User: The target is acyl carrier protein from Alphaproteobacteria.

Target sequence: MSYTTLRSFISEEFAPDISPENLSDDLDLIETGIVDSLGVLKLIAFLEGEFDLNITPDELDADLYRTIGLIEAMITSKQMKVAV

Starting minibinder: SDEKVIKLAFDTLKEILELAKKEAPEEDVEELKKLIERLESLELSAEDYKALIRIFADDWKDYRKYGMSPRELVEDFIKDFREFLEKVEKRLAQ

Here is the predicted structure of the unmutated complex.
């Protein structure tokens, strides 16, 4: 499933010099400094608003948002639980 | 970990303070500084910091959803932060 809005958000908010299509799914957003601690908060708020998700207190861990691949898996998993 | 949650909370507060310096009256900047000092004077649990982060995430979500101004966002941060501290201080005073 394509999450074009996620890639656009990350590019525009954190890495404006990298176009959305050039953000690798396995790029470490934390180690590279693209997403810092405040960036995790902004990303969580974006995910809840854009995908109508509920991020729980135990999901306030930066490691869960380390890569685009991880974030996309979280979105898909949470959307499947709601649809059931 | 508890350390990551606490760091996230304080890094968020730094960003909020910087936003207030740019977008809000000096009174709001001083209020935020006082609220941060109150927070630092308390011995809070990781659960308390998670609750604070949740509050700020909700404010940011509303800001984005409703096209609010940065000034209005700062106002919401202050209001909700003050309310959070009042609740925690009541609990700890028992």
């Amino acid at each position: 499933m394509s999450y074009t809005t996620l890639r656009s958000f990350i590019s525009e908010e954190f890495a404006p010099d990298i176009s959305p299509e050039n953000l690798s799914d396995d790029l470490d957003l934390i180690e590279t400094g693209i997403v810092d601690s405040l960036g995790v908060l902004k990303l969580i708020a974006f995910l809840e608003g854009e995908f109508d998700l509920n991020i729980t207190p135990d999901e306030l861990d930066a490691d869960l948002y380390r890569t685009i691949g991880l974030i996309e898996a979280m979105i898909t998993s949470k959307q499947m639980k709601v649809a059931v | 970990s508890d350390e990551k949650v606490i760091k996230l909370a304080f890094d968020t507060l730094k960003e909020i303070l910087e936003l207030a310096k740019k977008e809000a009256p000096e009174e709001d900047v001083e209020e935020l500084k006082k609220l941060i000092e109150r927070l630092e004077s308390l011995e809070l649990s990781a659960e308390d910091y998670k609750a604070l982060i949740r509050i700020f995430a909700d404010d940011w979500k509303d800001y984005r959803k409703y096209g609010m101004s940065p000034r209005e966002l700062v106002e919401d941060f202050i209001k909700d932060f003050r309310e959070f501290l009042e609740k925690v201080e009541k609990r700890l005073a028992q």

Reply: All structures and outcomes here are computed from predictions of the binding interface, not measured.

User: What does changing the binder's Thr12 to Phe do?

Reply: Predicted affinity stays about the same. Thr12, on helix 1, rests against the target's Leu41, and Phe reaches Leu38 as well. The added contact brings no clear benefit, so the starting design remains the parent.

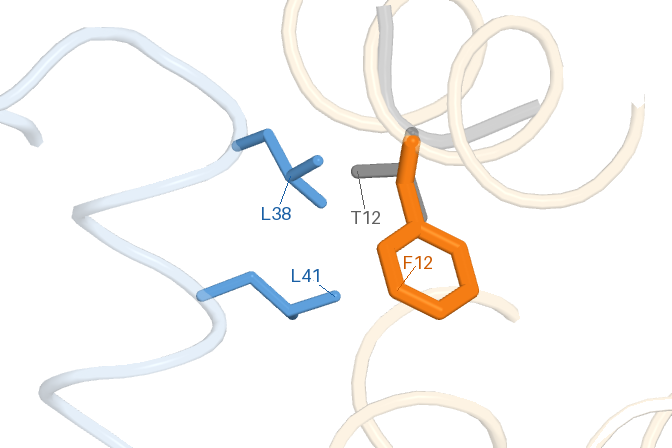
Thr12 to Phe, with the old side chain in gray, the new one in orange and target Leu38 and Leu41 in blue. Dashes in these pictures mark polar contacts in a single prediction; the text follows the consensus of the predictions, so the two can differ.

User: What about Glu15 to Val with Lys50 to Trp?

Reply: This mutant has lower predicted affinity and is dropped. In the parent, Glu15 touches target Leu38, while Lys50 on helix 3 lies against target Pro57 and forms a salt bridge with target Asp58. The mutant cannot be placed reliably on the target. Losing the charge pair may matter, but neither substitution is isolated.

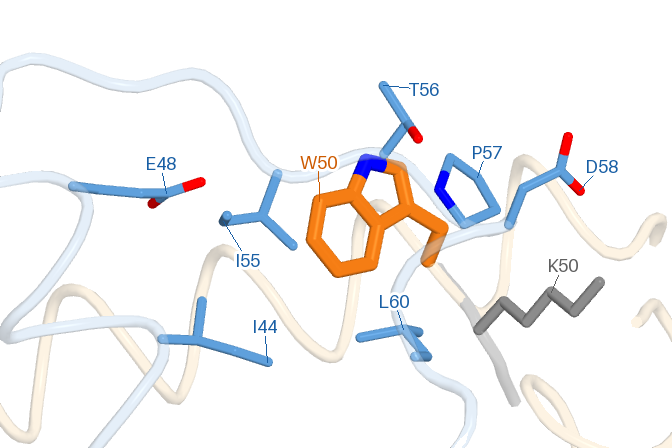
Lys50 to Trp, with target Ile44, Glu48, Pro57, Asp58 and Leu60.

User: And Arg64 to Leu?

Reply: There is little change in predicted affinity, and the parent stays. Arg64 on helix 3 lies against the target's Phe9 and Phe46, whereas the shorter Leu meets Ala45. One nonpolar contact may make up for the others.

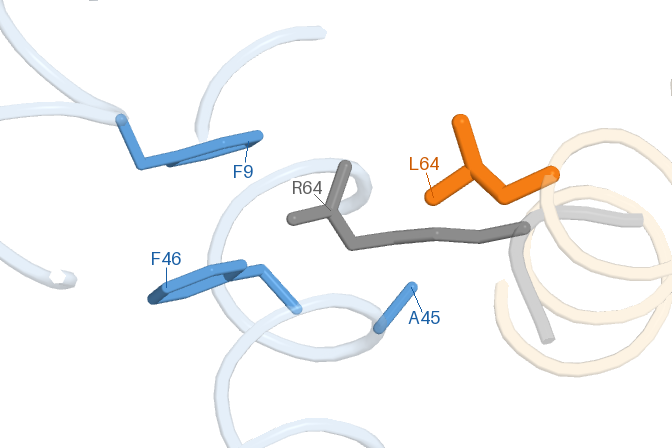
Arg64 to Leu, with target Phe9, Ala45 and Phe46.

User: How does Trp60 to Leu fare?

Reply: Predicted affinity is much higher, and this mutant becomes the parent. Trp60 on helix 3 contacts target Lys42, and Leu keeps that contact while adding Leu41. The binder's Leu8 and Ile53 also settle against target Leu41, although Thr12 leaves it. The bulky indole probably kept the helices from fitting closely around this hydrophobic residue.

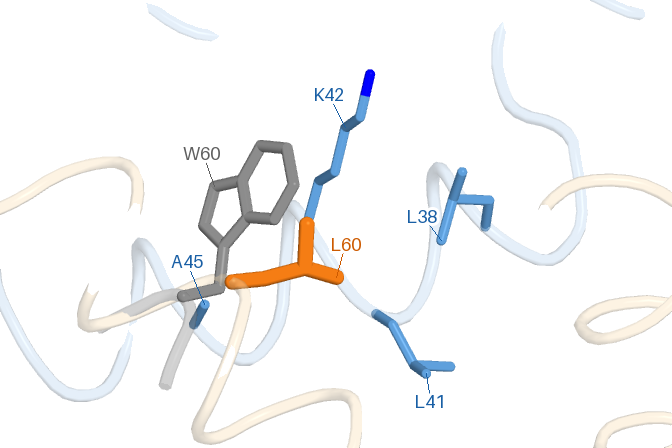
Trp60 to Leu, with target Leu38, Leu41, Lys42 and Ala45.

User: What happens with Val5 to Phe and Lys61 to Ile?

Reply: The pair gives much lower predicted affinity and is not kept. Val5 on helix 1 only grazes target Leu60, while Lys61 on helix 3 lies along target Glu48 and makes a salt bridge with it. No dependable binding arrangement emerges for the mutant. Crowding by Phe, loss of the salt bridge, or both could be responsible.

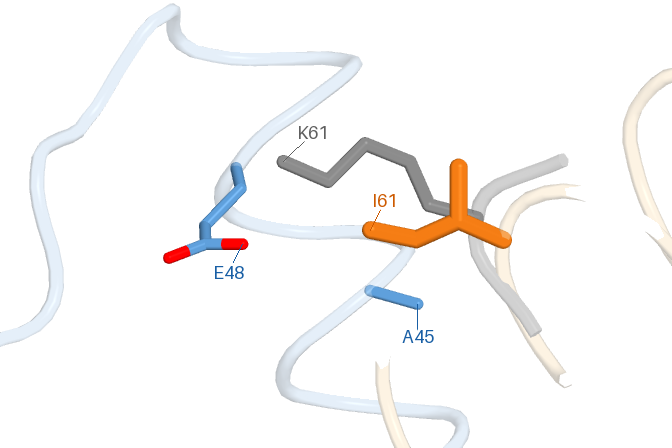
Lys61 to Ile, with target Ala45 and Glu48.

User: And Leu8 to Phe together with Ile53 to Leu?

Reply: Predicted affinity is higher, so both carry forward. On helix 1, Leu8 touches target Ser37 and Leu41, and Phe extends that reach to Val40 and Leu60. On helix 3, residue 53 keeps target Leu41 but gives up Leu60. The binder's Thr12 and Ile16 also gain contact with target Leu38. The ring plausibly covers the hydrophobic patch more fully, though the gain belongs to the pair.

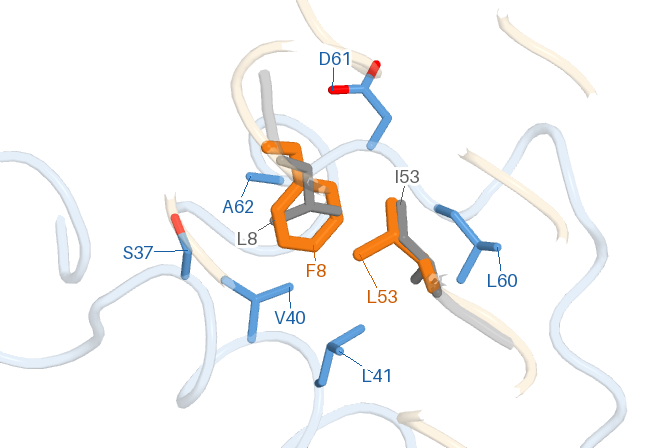
Leu8 to Phe and Ile53 to Leu, with target Ser37, Val40, Leu41 and Leu60.

User: What does Phe77 to Met do?

Reply: It leaves predicted affinity about level, and the parent stands. Either side chain on helix 4 only brushes target Leu38. The binder's Arg54 loses its hydrogen bond to the backbone of target Ile55, at no evident cost.

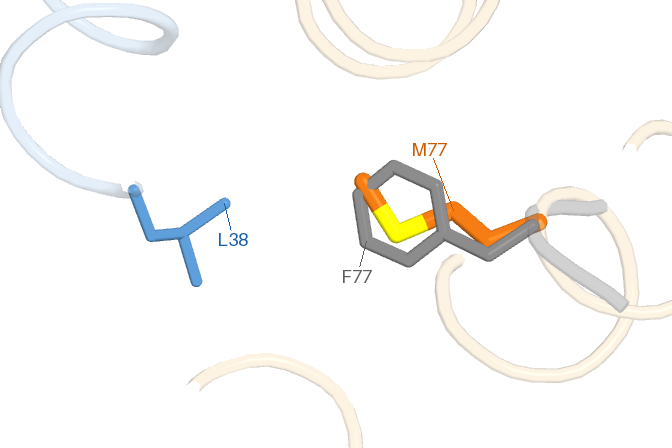
Phe77 to Met, with target Leu38.

User: How about Ile16 to Val?

Reply: Predicted affinity hardly moves, so Ile stays. Both branched side chains reach target Leu38 from helix 1, which suggests that the extra carbon of Ile adds little.

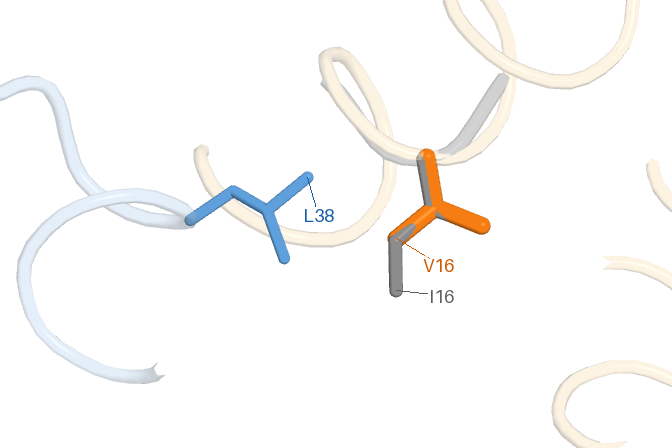
Ile16 to Val, with target Leu38.

User: What if Glu15 to Val accompanies Ile16 to Val?

Reply: The mutant roughly matches the parent in predicted affinity and is not adopted. In this parent, Glu15 touches target Asp36, Ser37 and Leu38 and hydrogen bonds to the backbone of the latter two. Val15 still touches Asp36 and Leu38, losing the hydrogen bonds but also the like charge beside Asp36, effects that may cancel. Val16 draws back from target Leu38 as the binder's Phe77 gains contact with it. Tolerance of Val15 hints that Trp50 caused the earlier drop, although that parent was different.

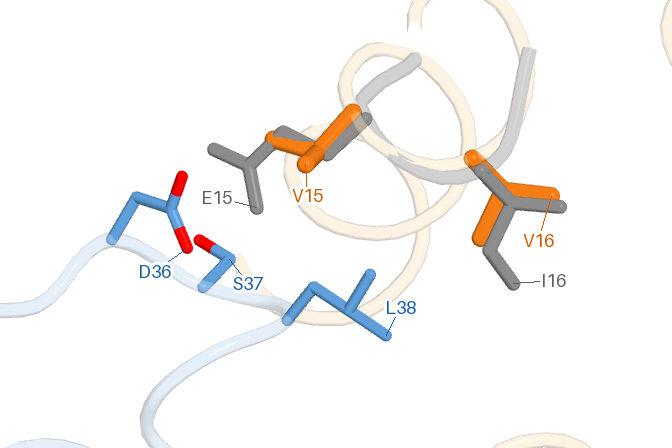
Glu15 to Val and Ile16 to Val, with target Asp36, Ser37 and Leu38.

User: What about Lys21 to Glu with Ala57 to Ile?

Reply: Higher predicted affinity makes this the new parent. Ala57 on helix 3 scarcely reaches target Leu41, Ile44 and Ala45, while Ile sits against all three. The binder's Lys50 also picks up target Leu60. Residue 21 on helix 1 has no consistent target contact in either form, so filling the hydrophobic gap at 57 is the likelier cause, though it is not tested alone.

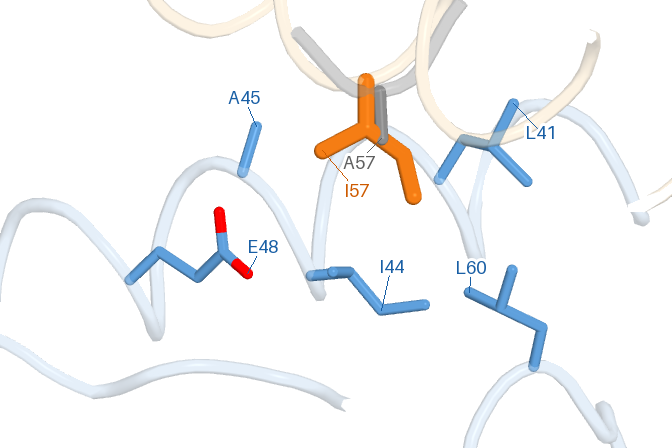
Ala57 to Ile, with target Leu41, Ile44 and Ala45.

User: How does Lys61 to His compare?

Reply: Predicted affinity is similar, and Lys is retained. His keeps the contacts with target Ala45 and Glu48, replacing the salt bridge with a hydrogen bond. Elsewhere, the binder's Asp58 no longer sits close to the like charge of target Glu48, and Arg64 loses target Phe9. A polar partner for Glu48 may be sufficient here.

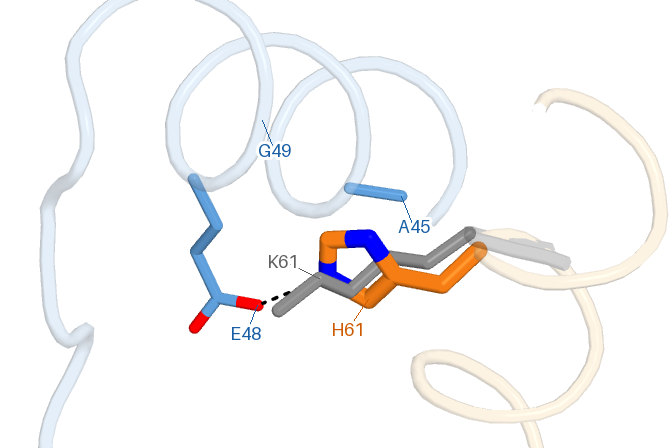
Lys61 to His, with target Ala45, Glu48 and Gly49.

User: And Asp11 to Glu plus Phe77 to Asp?

Reply: Together they make no real difference to predicted affinity, and neither is kept. Asp11 on helix 1 only skims target Ser37, whereas the longer Glu hydrogen bonds to it. Asp77 loses the faint contact that Phe has with target Leu38. Both positions seem peripheral, though small effects could offset each other.

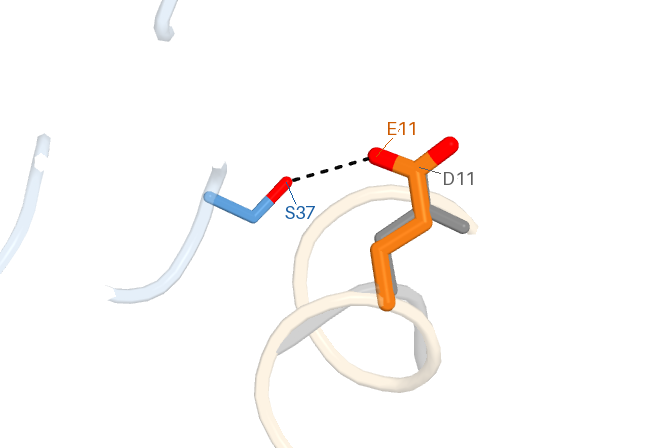
Asp11 to Glu, with target Ser37.

User: What does Glu15 to Asp do?

Reply: Predicted affinity holds steady, leaving the parent in place. Asp preserves the hydrogen bonds to the backbone of target Ser37 and Leu38, as well as the like charge near Asp36. Its packing shifts from Ser37 to Leu38, which the binder's Phe77 also contacts.

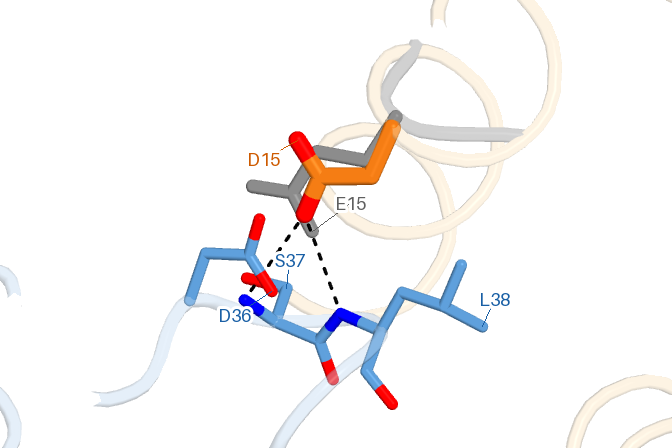
Glu15 to Asp, with target Asp36, Ser37 and Leu38.

User: And Glu15 to Asn?

Reply: Again predicted affinity is about the same, and Glu stays. Asn keeps both backbone hydrogen bonds and touches target Asp36 and Leu38 without a charge, while the binder's Phe77 meets Leu38. However, the binder's Glu18 now lies near Asp36, possibly restoring some repulsion.

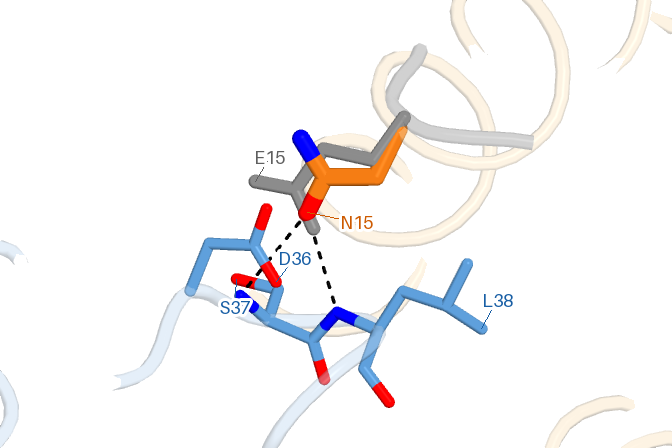
Glu15 to Asn, with target Asp36, Ser37 and Leu38.

User: What happens with Lys50 to Arg and Ile57 to Val?

Reply: The parent stays, as predicted affinity is essentially unchanged. Arg keeps contact with target Pro57 and hydrogen bonds to its backbone, but lacks the salt bridge to target Asp58 and the contact with target Leu60. Val still touches target Leu41, Ile44 and Ala45, so a smaller beta-branched residue appears adequate.

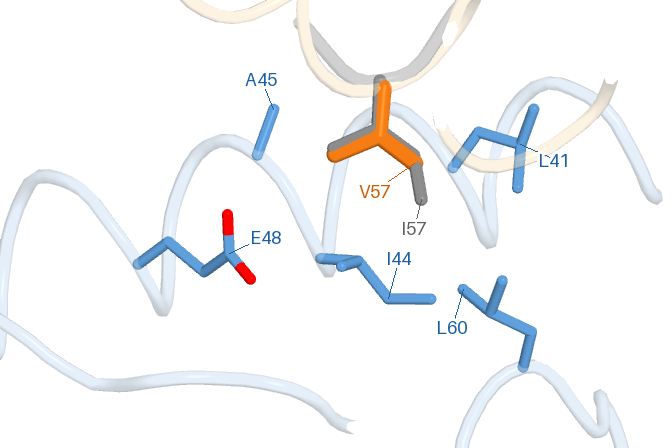
Ile57 to Val, with target Leu41, Ile44 and Ala45.

User: How about Lys4 to Thr with Ile57 to Leu?

Reply: Predicted affinity is lower, and the mutant is set aside. Lys4 on helix 1 forms salt bridges with target Asp61 and Asp63, while the short, neutral Thr hardly reaches Asp61. Leu57 keeps target Ile44 and Ala45 but loses Leu41, and the binder's Lys50 slips off target Leu60. Lost charge pairing and a poorer fit could each contribute.

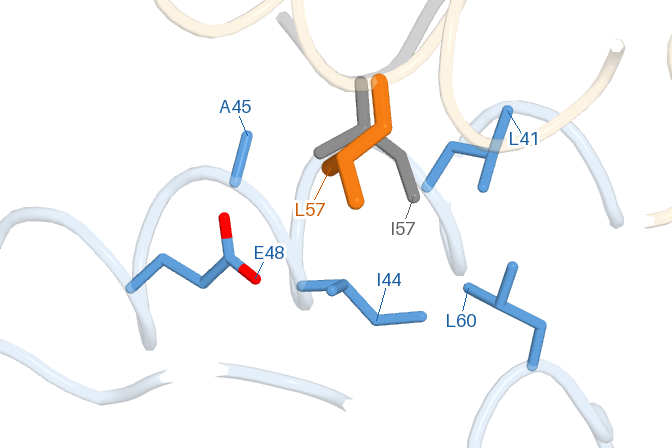
Ile57 to Leu, with target Leu41, Ile44, Ala45 and Leu60.

User: What about Glu15 to Gln?

Reply: Predicted affinity remains close to that of the parent, which is kept. Gln retains the contacts with target Asp36 and Ser37 and both backbone hydrogen bonds, and adds packing against Leu38. Removing the charge brings no clear gain, suggesting that repulsion from Asp36 is minor.

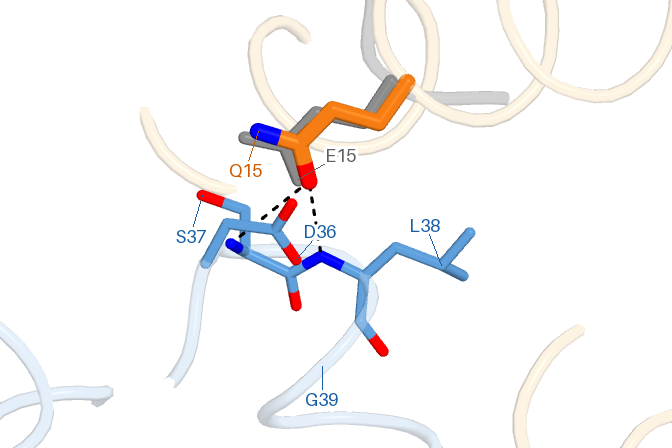
Glu15 to Gln, with target Asp36, Ser37 and Leu38.

User: Which design ranks highest overall?

Reply: It carries Leu8 to Phe, Lys21 to Glu, Ile53 to Leu, Ala57 to Ile and Trp60 to Leu. Its predicted affinity is much higher than that of the start, and its interface is modelled with confidence.

Its sequence: SDEKVIKFAFDTLKEILELAEKEAPEEDVEELKKLIERLESLELSAEDYKALLRIFIDDLKDYRKYGMSPRELVEDFIKDFREFLEKVEKRLAQ

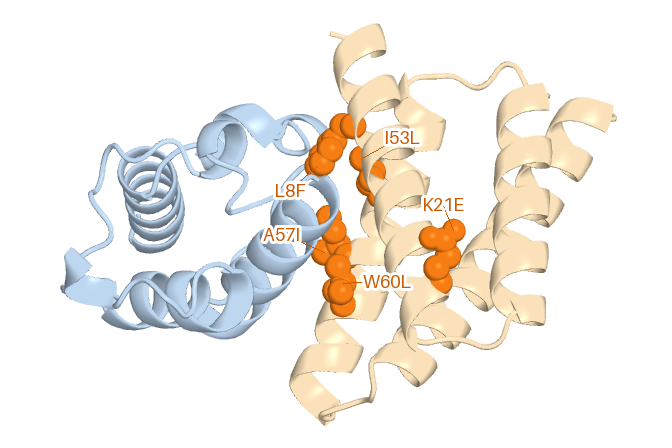
The whole final complex, with the target in pale blue, the binder in pale orange and side chains that differ from the start as orange spheres.

User: What does this target want from a binder?

Reply: The predictions favor close hydrophobic packing around target Leu41, supplied by the binder's Phe8, Leu53, Phe56, Ile57 and Leu60. The clearest preference is for Leu over Trp at 60. Paired substitutions support an aromatic ring at 8 alongside Leu53, and beta-branched Ile or Val at 57. At the edges, the binder's Thr12 and Ile16 cover target Leu38, and Arg64 lies against target Phe9 and Phe46.

Around that core, the predictions favor positive or polar partners for the target's acidic residues: binder Lys4 for target Asp61 and Asp63, binder Lys50 for target Asp58, and binder Arg54 and Lys61 for target Glu48. Arg at 50 and His at 61 are tolerated, and binder positions 15 and 77 accept varied side chains.

They argue against Trp at 60 and against the combinations Val15 with Trp50, Phe5 with Ile61, and Thr4 with Leu57. Each of those pairs removes a salt-bridging lysine, so keeping a charged or hydrogen-bonding side chain long enough to reach the target at 4, 50 and 61 looks the safer choice.